# Tuning an antibody Fv against a Virgibacillus salinus protein

The target is a pectate lyase superfamily protein from Virgibacillus salinus, possibly just one domain of it.

Target sequence: MVVRFCDSNGNDIHEIETQDIIGIISACKGEAVVFPKGHYTYSNHILSFYSKNDDKMSEELIVYLNKS

Starting Fv, with each chain numbered sequentially: VH: QVQLLESGGKLVKPGGSLRLSCAASGFLFKYREMIWIRQAPGKGLEWISYISPDSDTIIYADSLMGRFTISRDNAKNSLYLQMNSLRTEDTAVYYCAREGWHSKNNDRPLNYNPHWGQGTLVTVSS VL: DIVMTQSPLSLPVTPGEPASISCRSSQSVVNSYGNTLLEWYLQKPGQSPQLLIYLVSNRKSGVPDRFSGSGSGTDFTLKISRVEAEDAGVYYCMQDKHNRYTFGGGTKVEIK

Predicted complex (target, then binder):
């Protein structure tokens, strides 16, 4: 599954591929989420199932972060 | 940073062939639908083709069917357009683009984020 | 294919004045999930097109709130409440229903 990290304005920060969704969410809810661009804190997440104009469905986790 | 960099555009004679490449970085290319769009000098935008992440779905504009072939190599993060039987009306800047995503629940942004490359110029002339 | 018809083709605007661009689709652009697949792009001179509005009315992050989209069915409008010099360029509407993309013919906005 793809996990996409976004700032509060909806701008992409980073994305990863993982099968450990619970581990990623748990880690994000710690003290900080740190990237080379800066330090962030967890705001919320959305599990999104999407399909564009067909029956083939994809899934992603979007993690919204606030810049510290 | 998301980047799409087209290459391979050059001058070719009518009836010739040309392969365009698009190098992708800064995102998980293998999960994203990709498209080609072109723009003739001084003209509007014209969609060429679509390819799904696994290449299982490939769609072409009706006017170009049979002459152009879209493909991708997910191991190399690369998108391709093979153009055959080129005509003067194929003269254009060719853009590769990463498609954005839609959601049923649109009360707020869900990171809809299409991205276009800088384009590569193909000139078809005698 | 779904034909997208824009008007006007050219729109000279005095800085600080409003601008309005119309787009009409030949068929419904609503998908089976109820989403209206209508987008607006701006192409500034020498640049690639960039997204302004998606799903009729949602501004992409970083797009100023002077831009607004509206419409339903087959009739759509992009409005700029007060045009600035940086808004000059060609505006395109686009639909992508069935993963088949069609663009309007473009509206050139010029600052006078």
């Amino acid at each position: 599954m793809v996990v996409r990290f976004c700032d509060s304005n909806g701008n992409d920060i980073h994305e990863i591929e993982t099968q450990d969704i619970i581990g990623i969410i748990s880690a994000c809810k710690g003290e900080a989420v740190v990237f080379p661009k800066g330090h962030y804190t967890y705001s919320n997440h959305i599990l999104s199932f999407y399909s564009k104009n067909d029956d083939k469905m994809s899934e992603e986790l979007i993690v919204y972060l606030n810049k510290s | 940073q998301v980047q799409l960099l087209e290459s391979g555009g050059k001058l070719v004679k009518p009836g010739g062939s040309l392969r365009l490449s698009c190098a992708a970085s800064g995102f998980l290319f293998k999960y994203r639908e990709m498209i080609w769009i072109r723009q003739a000098p001084g003209k509007g935008l014209e969609w060429i083709s679509y390819i799904s992440p696994d290449s299982d779905t490939i769609i072409y504009a009706d006017s170009l069917m049979g002459r152009f072939t879209i493909s991708r190599d997910n191991a190399k993060n690369s998108l391709y357009l093979q153009m055959n039987s080129l005509r003067t009306e194929d003269t254009a800047v060719y853009y590769c683009a990463r498609e954005g995503w839609h959601s049923k629940n649109n009360d707020r942004p869900l990171n809809y984020n299409p991205h276009w490359g800088q384009g590569t110029l193909v000139t078809v002339s005698s | 294919d779904i034909v997208m018809t824009q008007s006007p083709l050219s729109l000279p605007v005095t800085p600080g004045e409003p601008a309005s661009i119309s787009c009409r689709s030949s068929q419904s652009v609503v998908n089976s999930y109820g989403n209206t697949l209508l987008e607006w792009y701006l192409q500034k001179p020498g640049q690639s097109p960039q997204l302004l509005i998606y799903l009729v009315s949602n501004r992409k992050s970083g797009v100023p709130d002077r831009f607004s989209g509206s419409g339903s069915g087959t009739d759509f409008t992009l409005k700029i409440s007060r045009v600035e010099a940086e808004d000059a360029g060609v505006y395109y509407c686009m639909q992508d229903k069935h993963n088949r993309y069609t663009f309007g013919g473009g509206t050139k906005v010029e600052i006078k």

All structures and binding changes here are computer predictions, not lab measurements.

## Round 1: heavy-chain W101L/H102P

Our model estimates that heavy-chain W101L/H102P boosts binding. In CDR-H3, L101 keeps the tryptophan's contact with target Y50, while P102 rests against that same tyrosine, where the histidine had touched target K52. Light-chain L37 now meets K52, although heavy-chain N111 loses a backbone hydrogen bond to target R4.

Compact nonpolar side chains may suit the ring of Y50, and proline may steady the loop. Neither substitution is tested alone, and the pair becomes the parent.

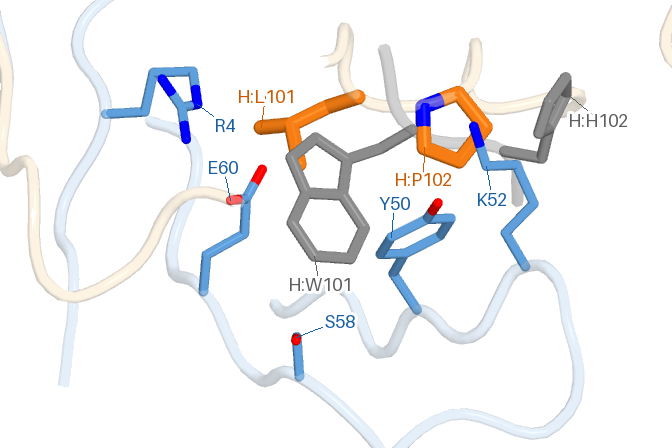
Heavy-chain W101L/H102P near target R4, Y50, K52 and E60, with old side chains in gray, new ones in orange and target residues in blue. Dashes in these pictures mark polar contacts in a single prediction; a bond that most other predictions lack is treated as absent in the text.

## Round 2: heavy-chain T57K/N105Y

Adding heavy-chain T57K/N105Y should make binding tighter. Neither old residue had a steady hold on the target. Now K57 in CDR-H2 forms a salt bridge with target D55, and Y105 in CDR-H3 leans against target I46. The backbones of heavy-chain L110 and N111 also gain hydrogen bonds to target R4.

A positive charge beside an acidic loop and a ring beside a hydrophobic strand residue are both plausible contributors. Both substitutions carry forward.

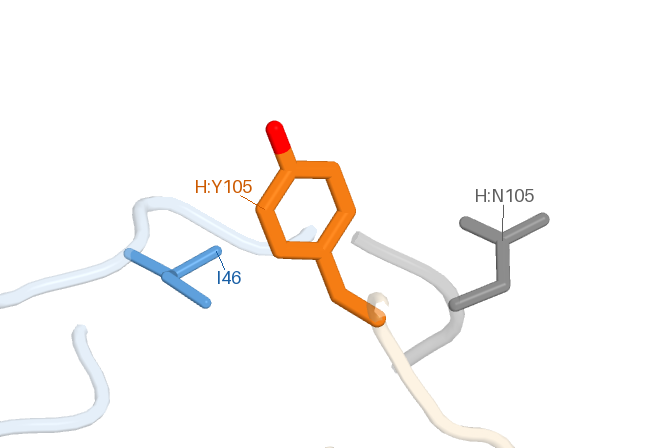
Heavy-chain N105Y beside target I46, with the old binder laid onto the new pose.

## Round 3: heavy-chain E99D/L110E

The predicted interaction with the target suffers in the heavy-chain E99D/L110E variant. In CDR-H3, the shorter D99 keeps the salt bridge to target K52 but no longer lies against it. L110 had nestled against target I46 and I62, with a backbone hydrogen bond to R4, and E110 keeps none of this.

A carboxylate is probably a poor match for those isoleucines, though the shorter acid may share the blame. The parent stays.

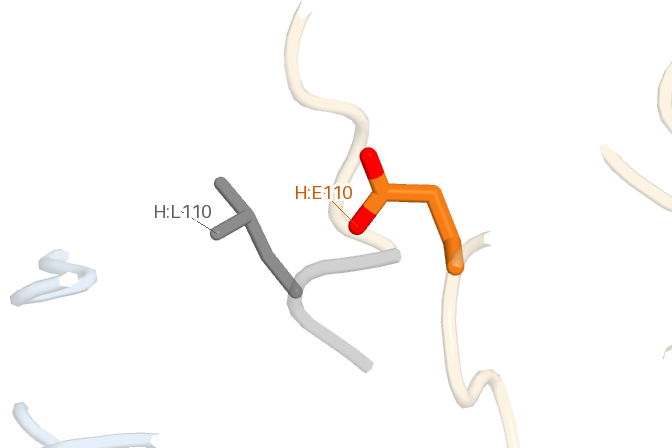
Heavy-chain L110E, with the old binder laid onto the new pose and no target residue close enough to draw.

## Round 4: light-chain L37T/S61N

The expected outcome of light-chain L37T/S61N is no real change in binding. In CDR-L1, the smaller T37 loses leucine's contact with target K52. In CDR-L2, N61 stays against target N9 and trades serine's hydrogen bond with target N11 for one with the N9 backbone. Heavy-chain R32 picks up a salt bridge to target E60.

The gains and losses may simply balance, and the parent is kept.

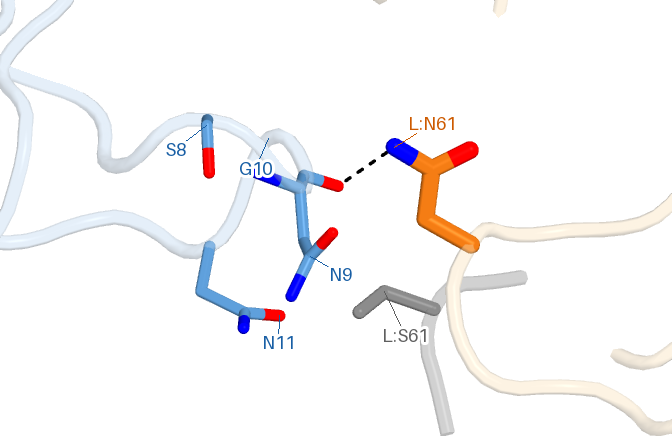
Light-chain S61N beside the target loop of S8, N9, G10 and N11.

## Round 5: heavy-chain N113H and light-chain D96K

Our model estimates that heavy-chain N113H with light-chain D96K diminishes binding. Heavy-chain position 113 has no steady contact before or after. Light-chain D96, in CDR-L3, had a salt bridge with target K52 and a backbone hydrogen bond to target N53, and K96 loses both. Heavy-chain E99 loses its own salt bridge to K52 as well.

The charge reversal is the likelier cause, since it puts a lysine where the target already offers one. We keep the parent.

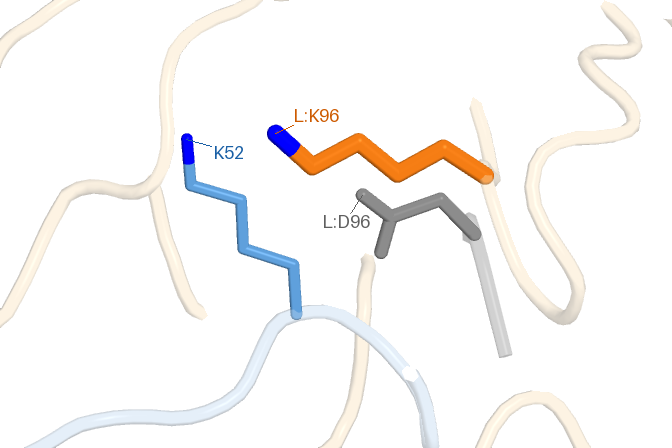
Light-chain D96K and target K52.

## Round 6: heavy-chain Y31D/L101F

Adding heavy-chain Y31D/L101F should make binding much weaker. In the parent, Y31 of CDR-H1 covers target V2 and E17 and hydrogen-bonds to E17, while L101 touches target Y50 and K52. The model cannot place the variant reliably, so its contacts are unknown.

Aspartate would remove a ring and bring negative charge close to E17, a plausible source of trouble. Bulk at 101 is a less convincing explanation, since the starting design had tryptophan there. Neither substitution is kept.

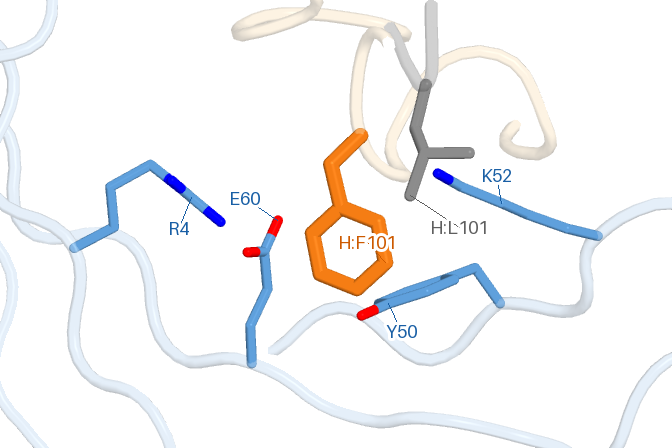
Heavy-chain L101F with target R4, Y50, K52 and E60.

## Round 7: heavy-chain R108N/N111S

The modelled interaction with the target is essentially unaffected in the heavy-chain R108N/N111S variant. In CDR-H3, N108 keeps arginine's contact with target Y64 and adds one with I46. S111 only grazes target R4, where asparagine had made a backbone hydrogen bond.

This parent does not seem to depend on the positive charge at 108, and it stays in place.

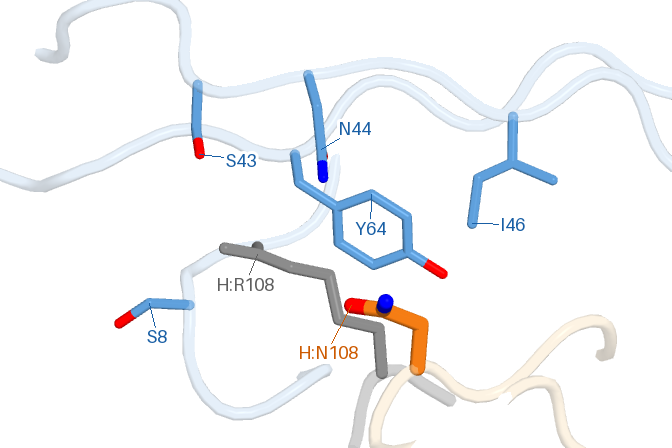
Heavy-chain R108N near target N44, I46 and Y64.

## Round 8: heavy-chain K104Y/L110F

The predicted outcome of heavy-chain K104Y/L110F is a gain in binding. The pose shifts, rearranging the contacts of CDR-H3. K104 had no steady partner, whereas Y104 makes a backbone hydrogen bond to target Y64. F110 gives up leucine's contacts with target R4, I46 and I62 and lies across S8, N9, G10 and Y64.

Heavy-chain Y105 moves from I46 to Y64, and the backbone of heavy-chain P102 bonds to R4. The benefit may come from the whole arrangement, with aromatic rings gathered around Y64. This variant is the new parent.

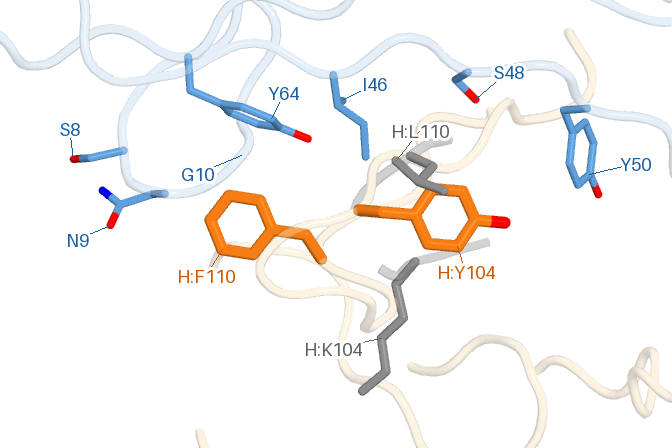
Heavy-chain K104Y/L110F near target S8, N9, G10, I46 and Y64, with the old binder laid onto the new pose.

## Round 9: heavy-chain F110H and light-chain Y33N

Our model estimates that heavy-chain F110H with light-chain Y33N reduces binding. H110 hydrogen-bonds to target Y64 but lets go of the target's S8–G10 loop. In CDR-L1, N33 replaces tyrosine's contact against target S51 with a hydrogen bond to its backbone. Heavy-chain P102 and Y104 lose their backbone bonds to target R4 and Y64.

The new polar contacts apparently do not repay what is lost, so the parent stands.

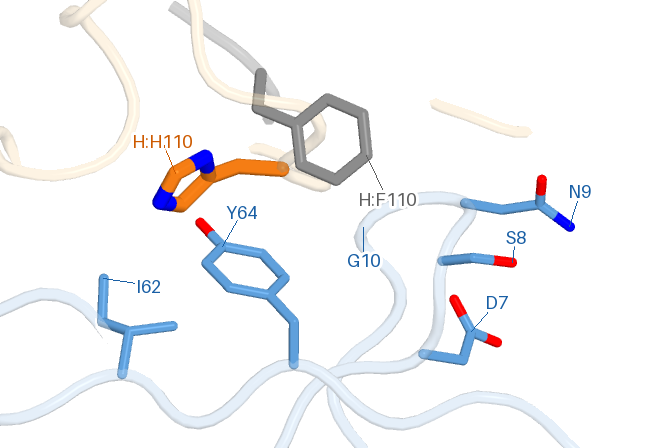
Heavy-chain F110H with target S8, N9, G10 and Y64.

## Round 10: heavy-chain F110H and light-chain N35D

Adding heavy-chain F110H and light-chain N35D should make binding weaker. In CDR-L1, D35 gains a hydrogen bond to target Y50, where asparagine had no steady contact. H110 touches and bonds to target Y64 but again leaves the S8–G10 loop, and heavy-chain P102 and Y104 lose the same backbone bonds.

Similar losses with different partner substitutions point toward F110H. The smaller, more polar ring probably covers this surface less well than phenylalanine. The parent is retained.

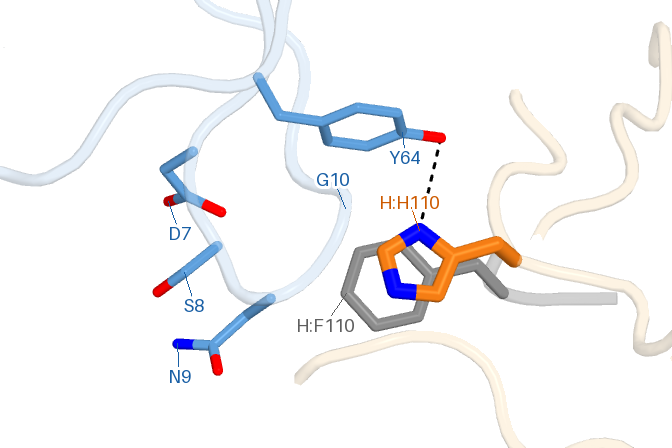
Heavy-chain F110H near target D7, S8, N9, G10 and Y64.

## Round 11: heavy-chain F27Y and light-chain Y33L

The predicted interaction suffers badly in the variant with heavy-chain F27Y and light-chain Y33L. Heavy-chain position 27, in CDR-H1, only brushes target E15 with either ring, and light-chain L33 still touches target S51. Elsewhere, hydrogen bonds vanish between heavy-chain P102 and target R4 and between light-chain N99 and target N53.

The contacts at the substituted positions do not explain so large a drop. The parent remains.

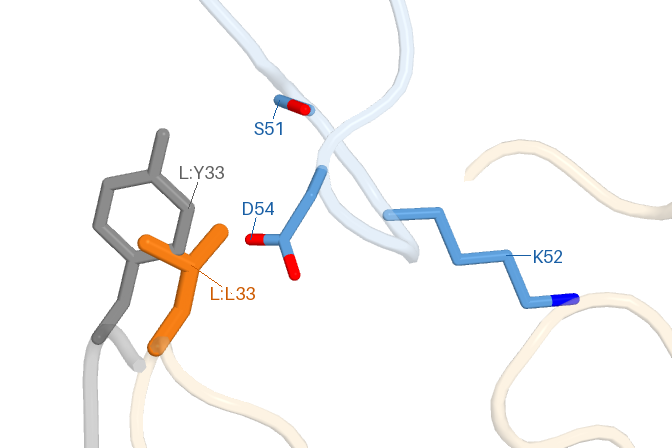
Light-chain Y33L beside target S51, K52 and D54.

## Round 12: heavy-chain Y104H/Y112L

The computed outcome of heavy-chain Y104H/Y112L is a loss of binding. The pose shifts, and H104 loses the backbone bond to target Y64. Y112, also in CDR-H3, had hydrogen-bonded to target K52, but L112 has no hydroxyl and settles against target R4. Heavy-chain P102 and Y105 slip away from target Y50 and Y64, respectively.

Heavy-chain R32 gains salt bridges to target E15 and E60 but also approaches the like charge of R4. One or both tyrosines may help hold the parent's pose, and both are kept.

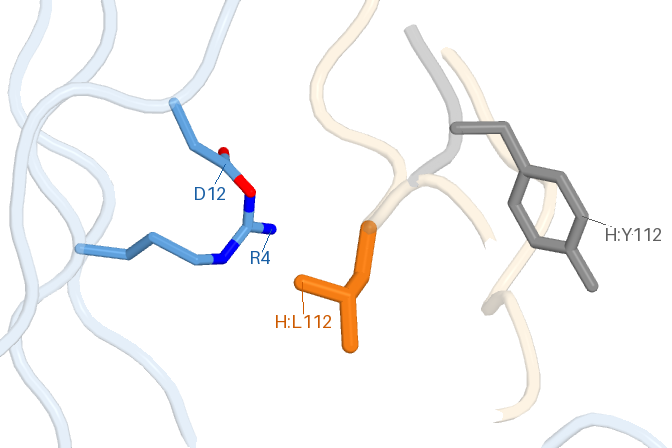
Heavy-chain Y112L near target R4 and D12, with the old binder laid onto the new pose.

## Round 13: heavy-chain L101T and light-chain N99T

Our model estimates that heavy-chain L101T with light-chain N99T sharply diminishes binding. T101 still touches target Y50. In CDR-L3, however, T99 hardly reaches target N53, whereas asparagine had hydrogen-bonded to both N53 and D55. The pose shifts, and CDR-H3 loses its backbone bonds to target R4 and Y64.

Threonine may be too short to replace the amide at light-chain 99, though a smaller residue at heavy-chain 101 could also unsettle the fit. The parent is unchanged.

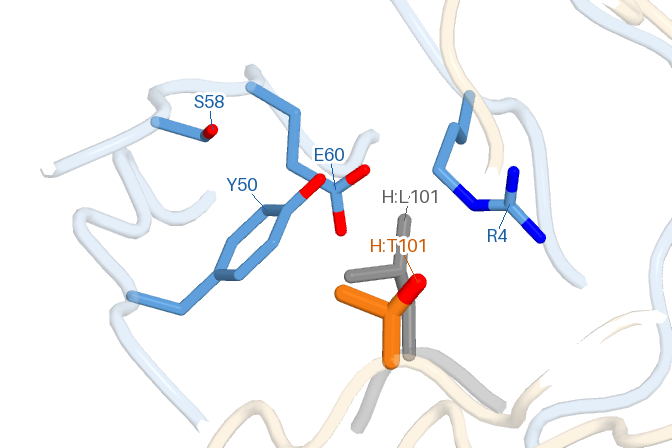
Heavy-chain L101T with target R4, Y50, S58 and E60.

## Round 14: heavy-chain Y31F and light-chain Y33W

Adding heavy-chain Y31F and light-chain Y33W should leave binding about the same. F31 loses the hydrogen bond to target E17 but still covers V2 and E17. W33 keeps the contact with target S51, bonds to its backbone and reaches target M57.

Both positions stay aromatic, unlike in rounds 6, 9 and 11. The rings may matter more than their hydroxyls, although a gain at one position could mask a loss at the other. We stay with the parent.

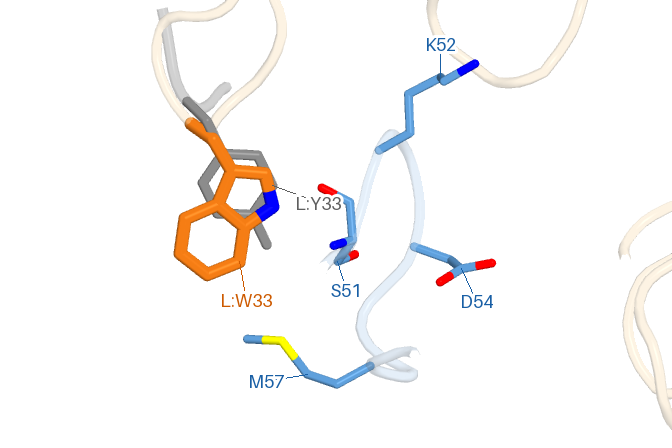
Light-chain Y33W beside target S51, K52, D54 and M57.

## Round 15: heavy-chain E99N/Y104I

The modelled interaction with the target suffers in the heavy-chain E99N/Y104I variant. N99 replaces the salt bridge to target K52 with a hydrogen bond, and I104 loses the backbone bond to target Y64.

Lysine, histidine and isoleucine at 104 all lack that bond, so tyrosine may help position the backbone. The lost charge at 99 could matter too, and neither substitution is adopted.

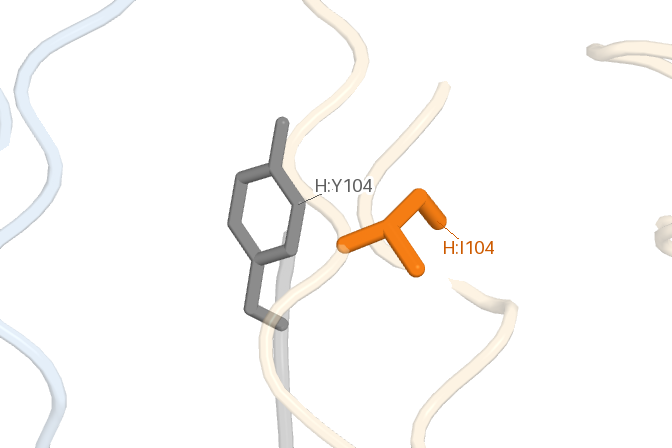
Heavy-chain Y104I, with the old binder laid onto the new pose and no target residue close enough to draw.

## What this target wants from a binder

The best design comes from round 8 and carries heavy-chain T57K/W101L/H102P/K104Y/N105Y/L110F. It is predicted to bind far better than the starting Fv, with a confidently modelled interface.

Final sequence: VH: QVQLLESGGKLVKPGGSLRLSCAASGFLFKYREMIWIRQAPGKGLEWISYISPDSDKIIYADSLMGRFTISRDNAKNSLYLQMNSLRTEDTAVYYCAREGLPSYYNDRPFNYNPHWGQGTLVTVSS VL: DIVMTQSPLSLPVTPGEPASISCRSSQSVVNSYGNTLLEWYLQKPGQSPQLLIYLVSNRKSGVPDRFSGSGSGTDFTLKISRVEAEDAGVYYCMQDKHNRYTFGGGTKVEIK

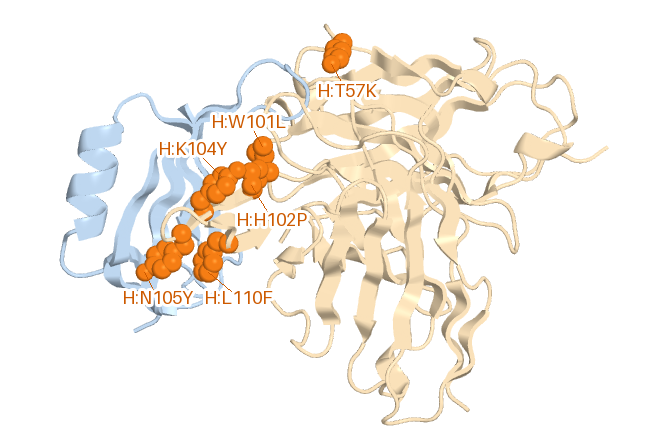
The final complex, with the target in pale blue, the binder in pale orange and side chains that differ from the start as orange spheres.

The predictions favor a CDR-H3 with compact nonpolar residues against target Y50 (heavy-chain L101 and P102) and aromatics around target Y64 and the S8–G10 loop (heavy-chain Y104, Y105 and F110). They also favor matching the charges of the target's K52–K56 loop. Heavy-chain E99 and light-chain D96 pair with K52, heavy-chain K57 with D55, and heavy-chain D54 with K56, while the amide of light-chain N99 bonds to N53 and D55. Rings appear to suit heavy-chain 31, over target V2 and E17, and light-chain 33, beside target S51.

Substitutions were tested in pairs, so these individual preferences remain inferences. The predictions argue against positive charge facing target K52, an acid at heavy-chain 31, charged or polar residues at heavy-chain 110, and giving up broad nonpolar contact for an extra hydrogen bond.